Our target is a DUF1902 domain-containing protein from Sphingomonadaceae.

Target sequence: MAAFRICFFNEIPDSTGHDHHCCQRSIEILEAADVEEAIALAIREFEELEKIARWDLHAHTYECAPLDMDI

Starting antibody Fv: VH: EVQLVESGGGVVQPGRSLRLSCAASGFTLSNNYSHWVRQAPGRGLEWVAVIIDARNETHYVDSVKGRFTISRDNSKNTLYLQMNSLRAEDTAVYFCASEVYLDGEPYVYWGQGTLVTVSS VL: DIQMTQSPSSLSASVGDRVTITCRASQSVGPLLNWYQQKPGKAPNLLIFATIFLQSGVPSRFSGSGSGTEFTLTISSLQPEDFAAYYCLQEKEFPYTFGQGTRLEIK

Predicted complex (target, then binder):
């Protein structure tokens, strides 16, 4: 079992029309068998917190990184 | 009660047009993905199109691009599929589907389907 | 486009059997894989979303597993109402694509 942080990102245009890669919500999964289980768990939690049926109603993409549990 | 009800199916000749409607009740379409999915008689499911209001996006399966248009009228809470230049291979039952967050849970609701037959 | 291939195409089984249906993607879809059940003359019903989560109201005998390119739907003890067609659906990228389906028939 390993720990992961999943960030859900949007691309937000600034006043000049350039997009910025913005983390809308960060979710930590403390126990998962692998990256893809961690992402599935984070998707479910994101949907519950945002009160939506699909994560990609409120985010364009996600990124997953392992957590260093020693910190 | 959540419902999706399709209408507008029928028998038409190749090259003609049809407009399908999907009326929603019990929830608002405007904040959800809304899809058309079709199933030819005796065959499997094929995803056809989506409208994503929040992203101002529509997407289509390649076989219908340029011929079909998905749209939504939020004042009527109704999803549409305009089908132009119909072909025999478009013969199918057409379902609408929408993702709904209700009572703290996600669901996917489907209509009963409407039959489109394209034949000479 | 991502192709989804289901195995087997049809399956005969008895009430009480453990049934396994497999879906393979032509490229990784991460966990973005759903399972649907469809009875004759009816619309599909969502069983499982994001590979592992049961839709509310779906019996616990259904379970999903897998990741990336290979996914499995398991029915732990088959009931009479489970005789139906089953489809996987990838939601990683447009166009969304279904598997060709698996017909589960009574033996």
């Amino acid at each position: 079992m390993a720990a992961f942080r999943i960030c859900f990102f949007n691309e937000i245009p600034d006043s000049t029309g350039h997009d910025h890669h913005c983390c809308q919500r960060s979710i930590e999964i403390l126990e998962a068998a692998d990256v893809e289980e961690a992402i599935a768990l984070a998707i479910r939690e994101f949907e519950e917190l945002e009160k939506i049926a699909r994560w990609d109603l409120h985010a364009h993409t996600y990124e997953c990184a392992p957590l260093d549990m020693d910190i | 009660e959540v419902q999706l009800v399709e209408s507008g199916g029928g028998v038409v000749q190749p090259g003609r047009s049809l407009r399908l409607s999907c009326a929603a009740s019990g929830f608002t379409l405007s904040n959800n993905y809304s899809h058309w999915v079709r199933q030819a008689p005796g065959r499997g499911l094929e995803w056809v199109a989506v409208i994503i209001d929040a992203r101002n996006e529509t997407h289509y399966v390649d076989s219908v691009k340029g011929r079909f248009t998905i749209s939504r009228d939020n004042s009527k809470n109704t999803l549409y599929l305009q089908m132009n230049s119909l072909r025999a291979e478009d013969t199918a039952v057409y379902f609408c589907a929408s993702e709904v967050y209700l009572d703290g849970e996600p669901y996917v609701y489907w209509g009963q389907g409407t039959l489109v037959t394209v034949s000479s | 486009d991502i192709q989804m291939t289901q195995s087997p195409s049809s399956l005969s089984a008895s009430v009480g059997d453990r049934v396994t249906i497999t879906c393979r993607a032509s490229q990784s879809v991460g966990p973005l894989l759903n399972w649907y059940q469809q009875k004759p003359g009816k619309a599909p019903n969502l069983l499982i979303f994001a590979t592992i989560f049961l839709q509310s109201g779906v019996p616990s005998r259904f379970s999903g597993s897998g990741s990336g390119t290979e996914f499995t739907l398991t029915i732990s003890s088959l009931q009479p109402e489970d005789f139906a067609a089953y489809y996987c659906l990838q939601e990683k990228e447009f166009p969304y694509t279904f598997g060709q389906g698996t017909r589960l028939e009574i033996k």

Every structure and every statement about binding here comes from computational prediction, and none from measurement.

We begin with VH p.Glu105Leu, numbering each chain sequentially. This variant is expected to be a far weaker binder than the reference, our best design so far, which for now is the starting Fv. Glu105, in CDR-H3, forms a salt bridge with Arg44 on a target helix. Leucine has no charge to offer, and the complex can no longer be modelled reliably, so we cannot tell whether the lost bridge is the cause.

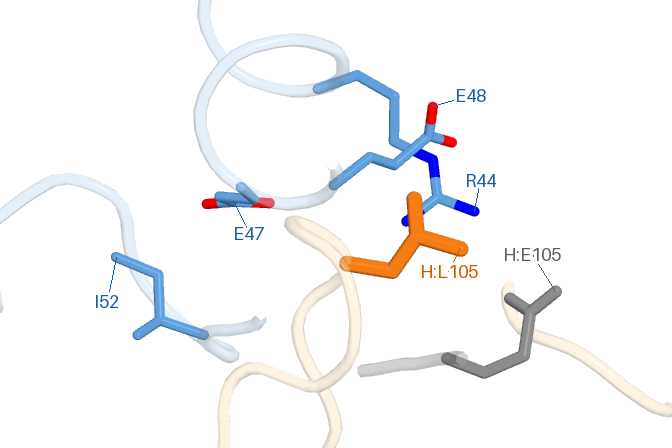
VH p.Glu105Leu, overlaid on the reference pose, with the old side chain gray, the new one orange, and target Arg44, Glu47, Glu48 and Ile52 blue. The close-ups each come from a single predicted structure, whose polar contacts are dashed; the discussion ignores those that don't recur across predictions.

Next is VH p.Arg55Ser, and predicted affinity is much lower. From CDR-H2, Arg55 hydrogen-bonds to the target backbone at Asp56 and Ala59, and both bonds to and rests against His60. Serine is probably too short to span that distance, and the variant finds no dependable binding position.

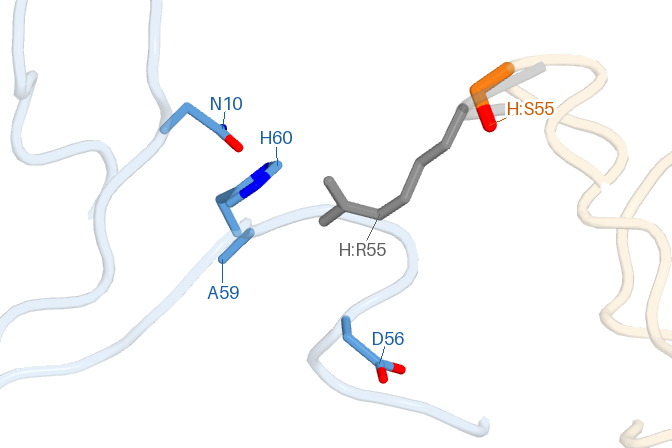
VH p.Arg55Ser with target Asp56, Ala59 and His60.

Now take VH p.Asn32Leu with VH p.Tyr33Glu, both in CDR-H1. We expect a far weaker binder. Asn32 only grazes target Leu57, but Tyr33 lies against Arg54, Asp56 and Leu57 and hydrogen-bonds to Asp56, including its backbone. The variant's placement is uncertain. Trading a ring for a negative charge beside an aspartate is a plausible cause, though we cannot separate the substitutions.

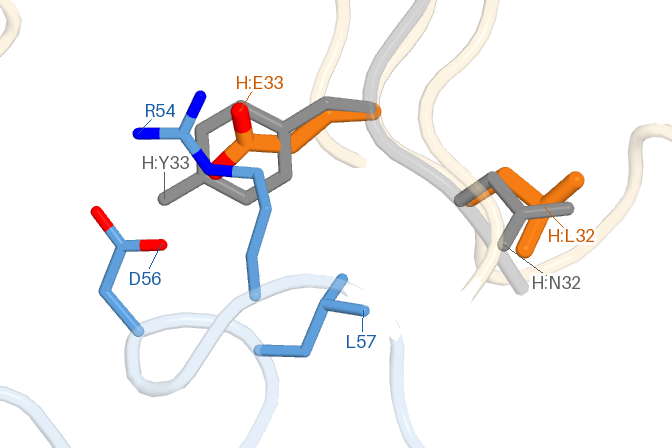
VH p.Asn32Leu and p.Tyr33Glu, overlaid on the reference pose, with target Arg54, Asp56 and Leu57.

With VL p.Phe53Leu, in CDR-L2, predicted affinity is higher. The phenylalanine covers Ala40, Leu41 and Arg44 on the target helix, while leucine keeps only Arg44. VL Ala50 now meets Ala40, VL Pro31 leaves it, and VL Phe49 leaves Arg44. Even the VH Glu105 salt bridge goes, so that bridge is evidently dispensable here. Perhaps the smaller side chain lets the loop settle more comfortably on the helix. This variant becomes the reference.

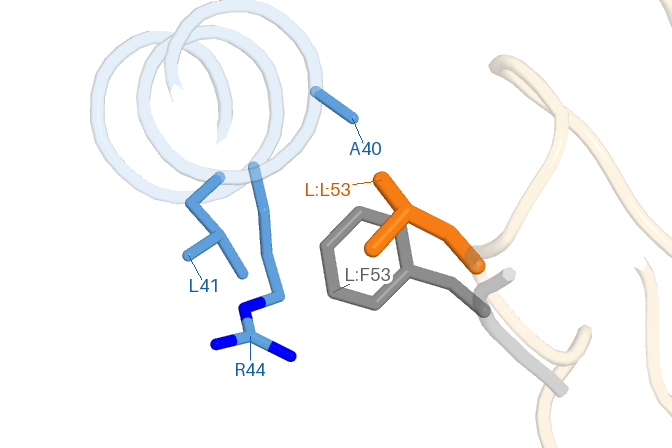
VL p.Phe53Leu with target Ala40, Leu41 and Arg44.

In the framework nearby, we have VL p.Phe49Thr, which is expected to be a stronger binder. Phe49 by now only brushes target Glu47, and threonine makes no lasting contact at all. The contacts don't explain the gain, although a small polar residue may sit more easily near that charged surface. We carry Thr49 forward along with Leu53.

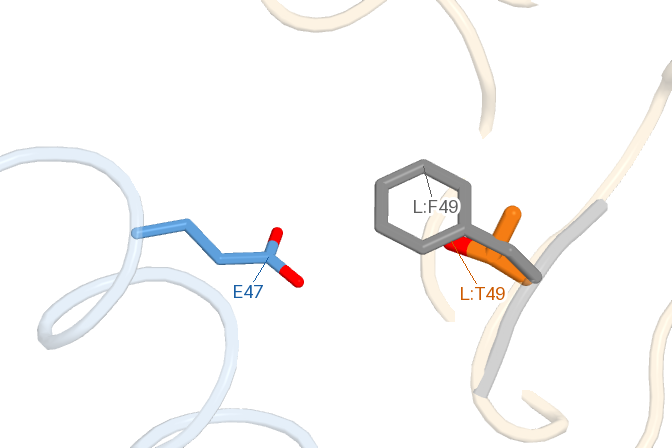
VL p.Phe49Thr with target Glu47.

Back in CDR-H1, VH p.Asn31Leu gives a much lower predicted affinity. Asn31 has only a glancing contact with target Leu57, yet with leucine there is no trustworthy model of the complex. So slight a contact cannot account for that; the asparagine may instead help shape its own loop.

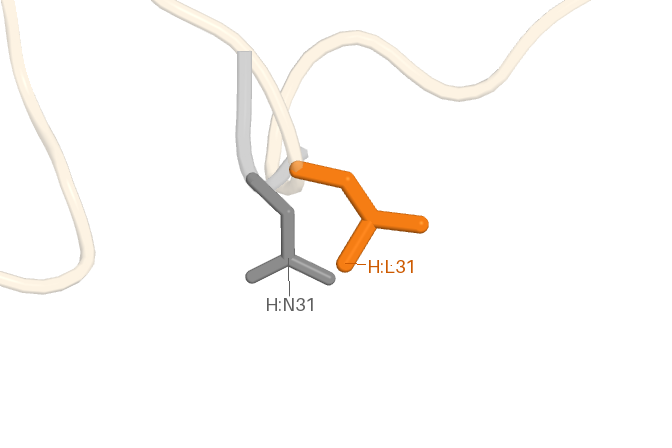
VH p.Asn31Leu, overlaid on the reference pose, with no target residue near enough to draw.

The next variant combines VH p.Asn31Leu with VH p.Val100Ile, and it is expected to bind far more weakly. Asn31 skims target Leu57, and Val100, in CDR-H3, skims Ala53. Again the binding position is unresolved. Since Leu31 does this by itself, we learn little about the isoleucine.

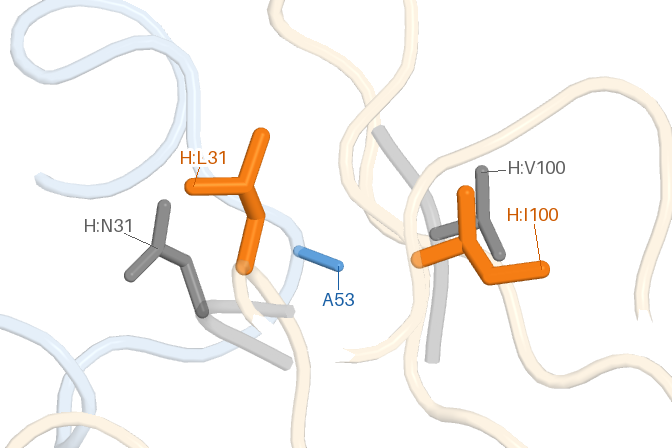
VH p.Asn31Leu and p.Val100Ile, overlaid on the reference pose, with target Ala53.

For VH p.Pro106Glu, predicted affinity is lower. This CDR-H3 proline rests on target Ala53. Glutamate keeps that contact but also presses against Glu47, bringing negative charges together. Repulsion is the likely cost, and losing proline's rigidity may add to it.

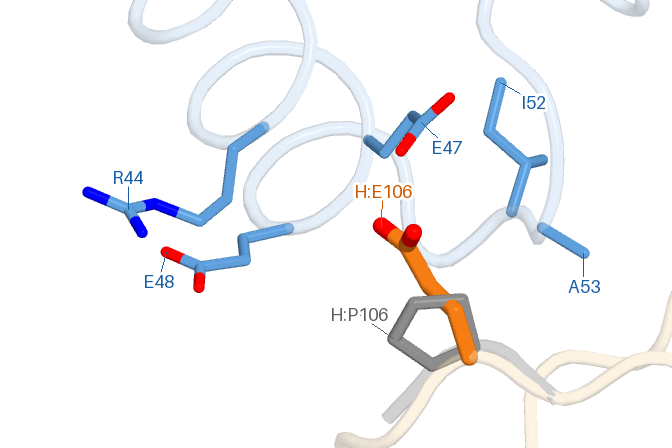
VH p.Pro106Glu with target Arg44, Glu47 and Ala53.

Consider VL p.Leu53Ile: this is expected to be a much weaker binder. In the current reference, Leu53 contacts both Ala40 and Arg44 of the target, and isoleucine holds on to Arg44 alone. The side chains are the same size, but isoleucine branches closer to the backbone. Together with the phenylalanine result, that suggests this spot is particular about shape.

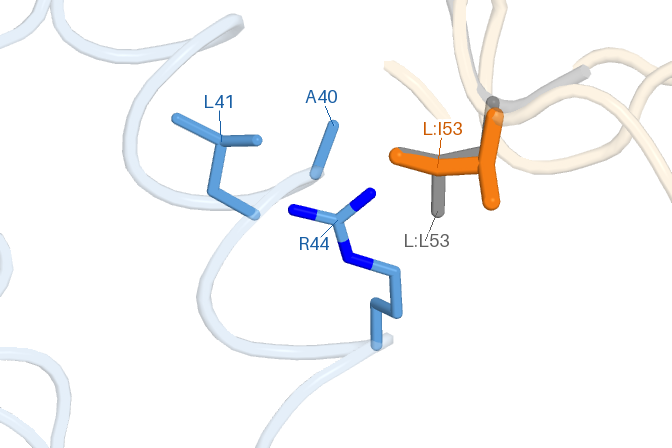
VL p.Leu53Ile with target Ala40, Leu41 and Arg44.

Pairing VH p.Arg55Tyr with VL p.Gly30Ser leaves predicted affinity about the same. Tyrosine preserves arginine's hydrogen bonds to the target backbone at Asp56 and Ala59. It loses the bond to His60, but lies against His60 and Asp56. In CDR-L1, Ser30 adds a faint touch on Tyr62 to glycine's on Glu36, and VL Leu32 closes on Trp55. Recalling serine at VH 55, reach and hydrogen bonding seem to matter more there than charge. The reference stays.

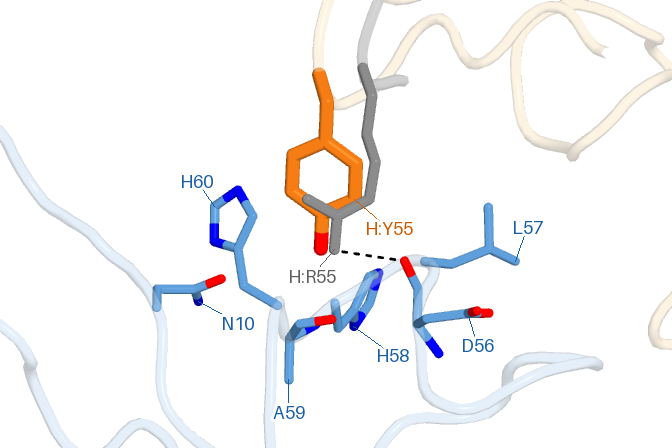
VH p.Arg55Tyr with target Asp56, Ala59 and His60.

Then comes VH p.Tyr101Lys, expected to be a weaker binder. Tyr101, in CDR-H3, lies along the target loop at Lys51, Ile52 and Ala53. Lysine keeps those contacts and adds hydrogen bonds to the backbone of Glu47 and Ile52, while VL Leu32 gains contact with Trp55. Notice that extra bonds need not help. A broad ring may suit this surface better than a flexible, positive chain beside Lys51.

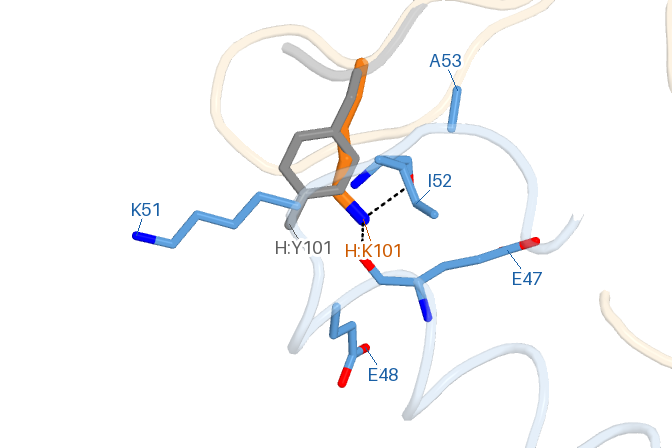
VH p.Tyr101Lys with target Glu47, Lys51, Ile52 and Ala53.

When VH p.Glu99Tyr comes together with VL p.Glu91Trp, predicted affinity is far lower. These glutamates, from CDR-H3 and CDR-L3, each form a salt bridge with target Arg54. The aromatic replacements still touch Arg54, and the tryptophan also reaches Trp55, but the bridges are gone and VH Tyr101 slips off Ala53. The arginine appears to need an acidic partner, though we cannot say which glutamate matters more.

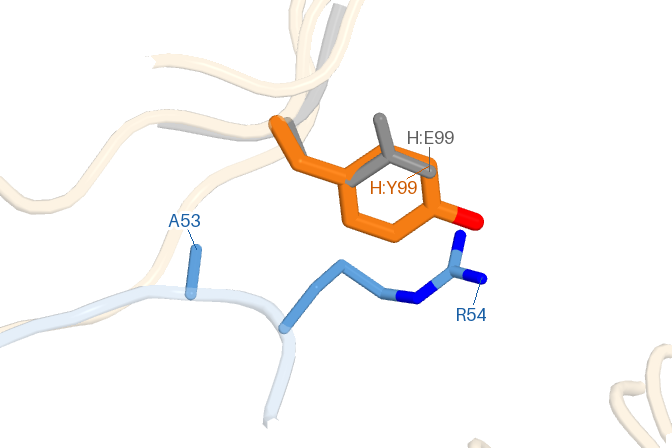
VH p.Glu99Tyr with target Ala53 and Arg54.

From VH p.Asn32His with VH p.Tyr33Ile, we expect a weaker binder. Histidine grazes target Leu57 just as asparagine does. Isoleucine retains Arg54 and Leu57 but gives up all of tyrosine's contact with Asp56, and VL Tyr96 now leans on Arg54. Reduced coverage of the target loop may be responsible, although position 32 could contribute.

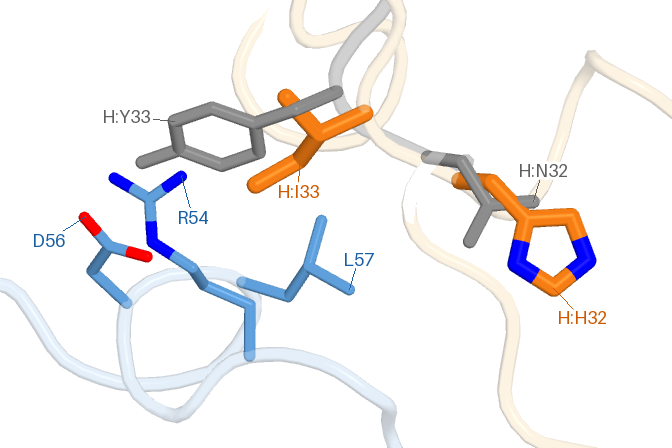
VH p.Asn32His and p.Tyr33Ile with target Arg54, Asp56 and Leu57.

Now VH p.Ser34Thr accompanies VL p.Gly30Ser, and predicted affinity is higher. Neither serine nor threonine at VH 34, in CDR-H1, has a persistent target contact. VL Ser30 again lightly meets Glu36 and Tyr62, where glycine meets only Glu36. These small differences don't explain the gain, and neither substitution appears alone in any variant, so the credit stays with the pair. Both enter the reference.

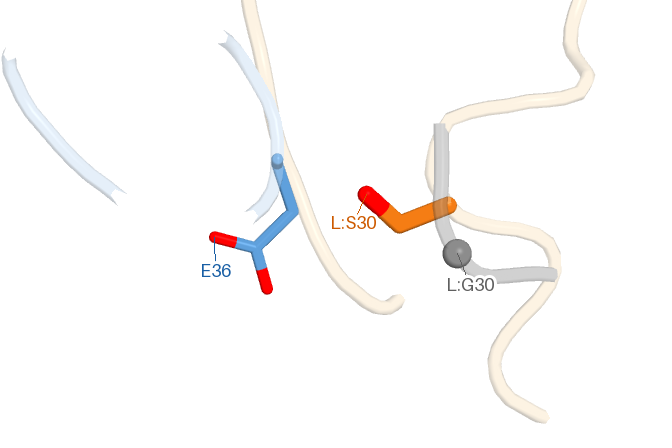
VL p.Gly30Ser with target Glu36.

VL p.Leu32Gly, in CDR-L1, is expected to be a far weaker binder. Leu32 sits loosely against target Ile43, Trp55 and Tyr62, and glycine loses them all. New contacts from VL Pro31 to Tyr62 and from VL Tyr96 to Arg54 don't compensate. The leucine probably fills a hydrophobic hollow, and glycine may also loosen the loop.

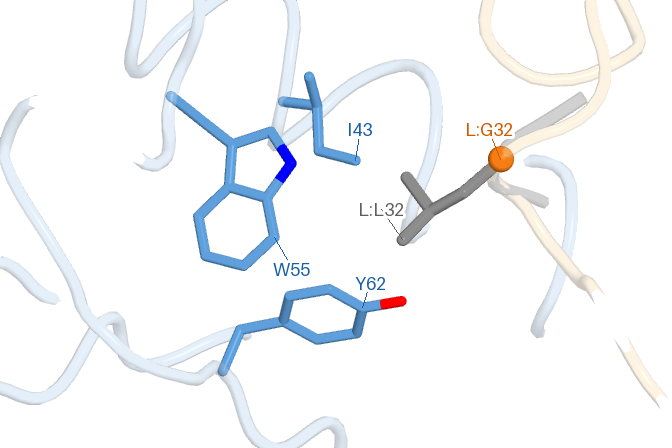
VL p.Leu32Gly with target Ile43, Trp55 and Tyr62.

With VH p.Tyr33Trp, predicted affinity is essentially unchanged. Tryptophan lies against target Arg54 and Asp56, but lacks tyrosine's hydrogen bonds and its contact with Leu57. A large aromatic face can apparently make up for those losses. The reference keeps its tyrosine.

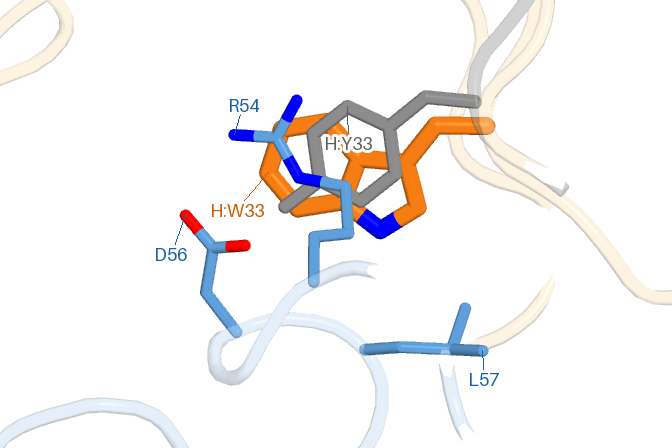
VH p.Tyr33Trp with target Arg54, Asp56 and Leu57.

Put VH p.Val100Tyr together with VL p.Ile52Val, and predicted affinity is much lower. Tyrosine, for all its size, only skims target Ala53, as valine does. In CDR-L2, Ile52 sits against Glu37 and Ala40, whereas the shorter valine scarcely reaches Ala40. A looser hold on the helix could explain the result, but so could crowding within CDR-H3.

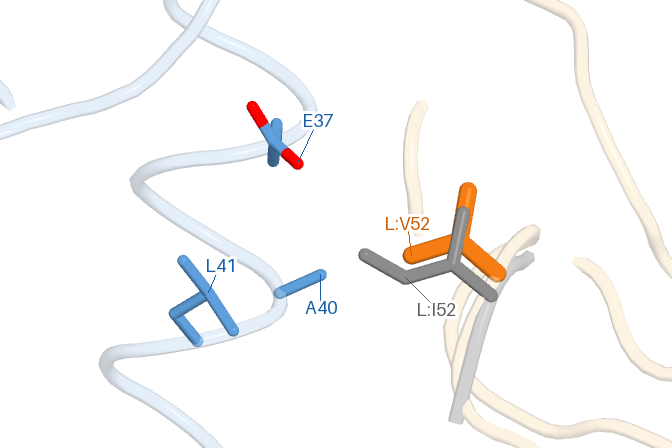
VL p.Ile52Val with target Glu37, Ala40 and Leu41.

The variant with VH p.Asn32Tyr and VH p.Tyr33Val is expected to be a far weaker binder. Tyr32 loses asparagine's slight contact with target Leu57. Val33 keeps Arg54 and Leu57 but lets go of Asp56, and VL Tyr96 again leans on Arg54. This fits a preference for a ring at position 33, with the caveat that every non-aromatic replacement there comes with a change at 32.

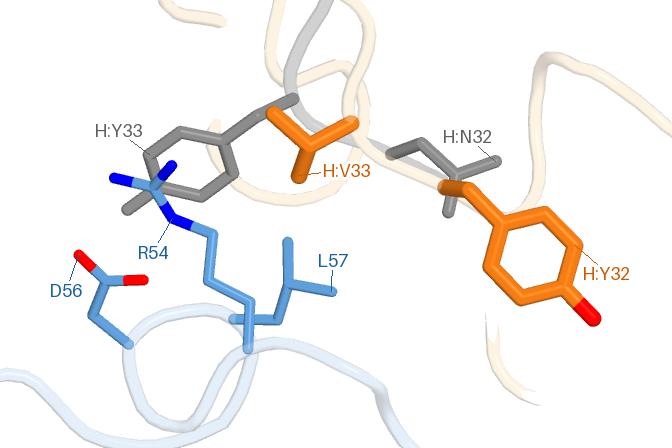
VH p.Asn32Tyr and p.Tyr33Val with target Arg54, Asp56 and Leu57.

Our best design overall carries VH p.Ser34Thr and VL p.Gly30Ser, p.Phe49Thr and p.Phe53Leu. Its predicted affinity is far higher than that of the starting Fv, and its interface is modelled with confidence.

Final Fv: VH: EVQLVESGGGVVQPGRSLRLSCAASGFTLSNNYTHWVRQAPGRGLEWVAVIIDARNETHYVDSVKGRFTISRDNSKNTLYLQMNSLRAEDTAVYFCASEVYLDGEPYVYWGQGTLVTVSS VL: DIQMTQSPSSLSASVGDRVTITCRASQSVSPLLNWYQQKPGKAPNLLITATILLQSGVPSRFSGSGSGTEFTLTISSLQPEDFAAYYCLQEKEFPYTFGQGTRLEIK

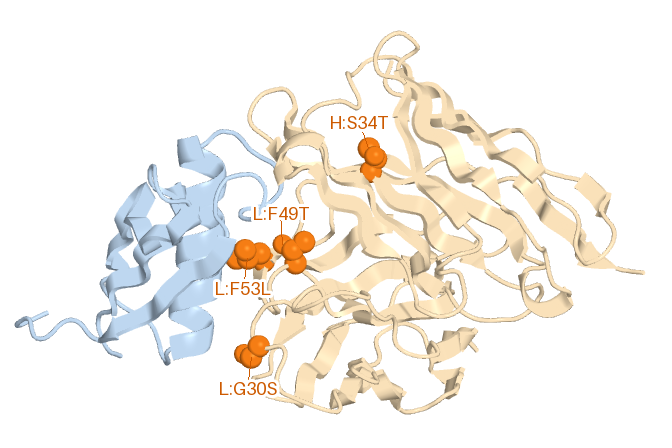
The final complex, with the target pale blue, the binder pale orange, and side chains that differ from the start as orange spheres.

So what does this target want? Along its loop, the predictions favor acidic partners for Arg54, supplied by VH Glu99 and VL Glu91, with a hydrogen bond from VL Tyr96. They favor an aromatic ring at VH 33 over Arg54 and Asp56, tyrosine at VH 101 along Lys51 to Ala53, and a long hydrogen-bonding side chain at VH 55 to reach the backbone of Asp56 and Ala59.

Along the target helix, they favor modest hydrophobic side chains of the proper shape: leucine at VL 53 against Ala40 and Arg44, and probably isoleucine at VL 52. Leucine at VL 32 appears to fill the space by Ile43, Trp55 and Tyr62, and threonine is preferred to phenylalanine at VL 49. VH Thr34 and VL Ser30 are favored as a pair.

Finally, the predictions argue against a negative charge at VH 106 beside target Glu47, against lysine at VH 101, and against stripping back the side chains at VH 55 or VL 32. They also disfavor leucine in place of VH Asn31 or Glu105, even though neither residue is a main contact in the final complex.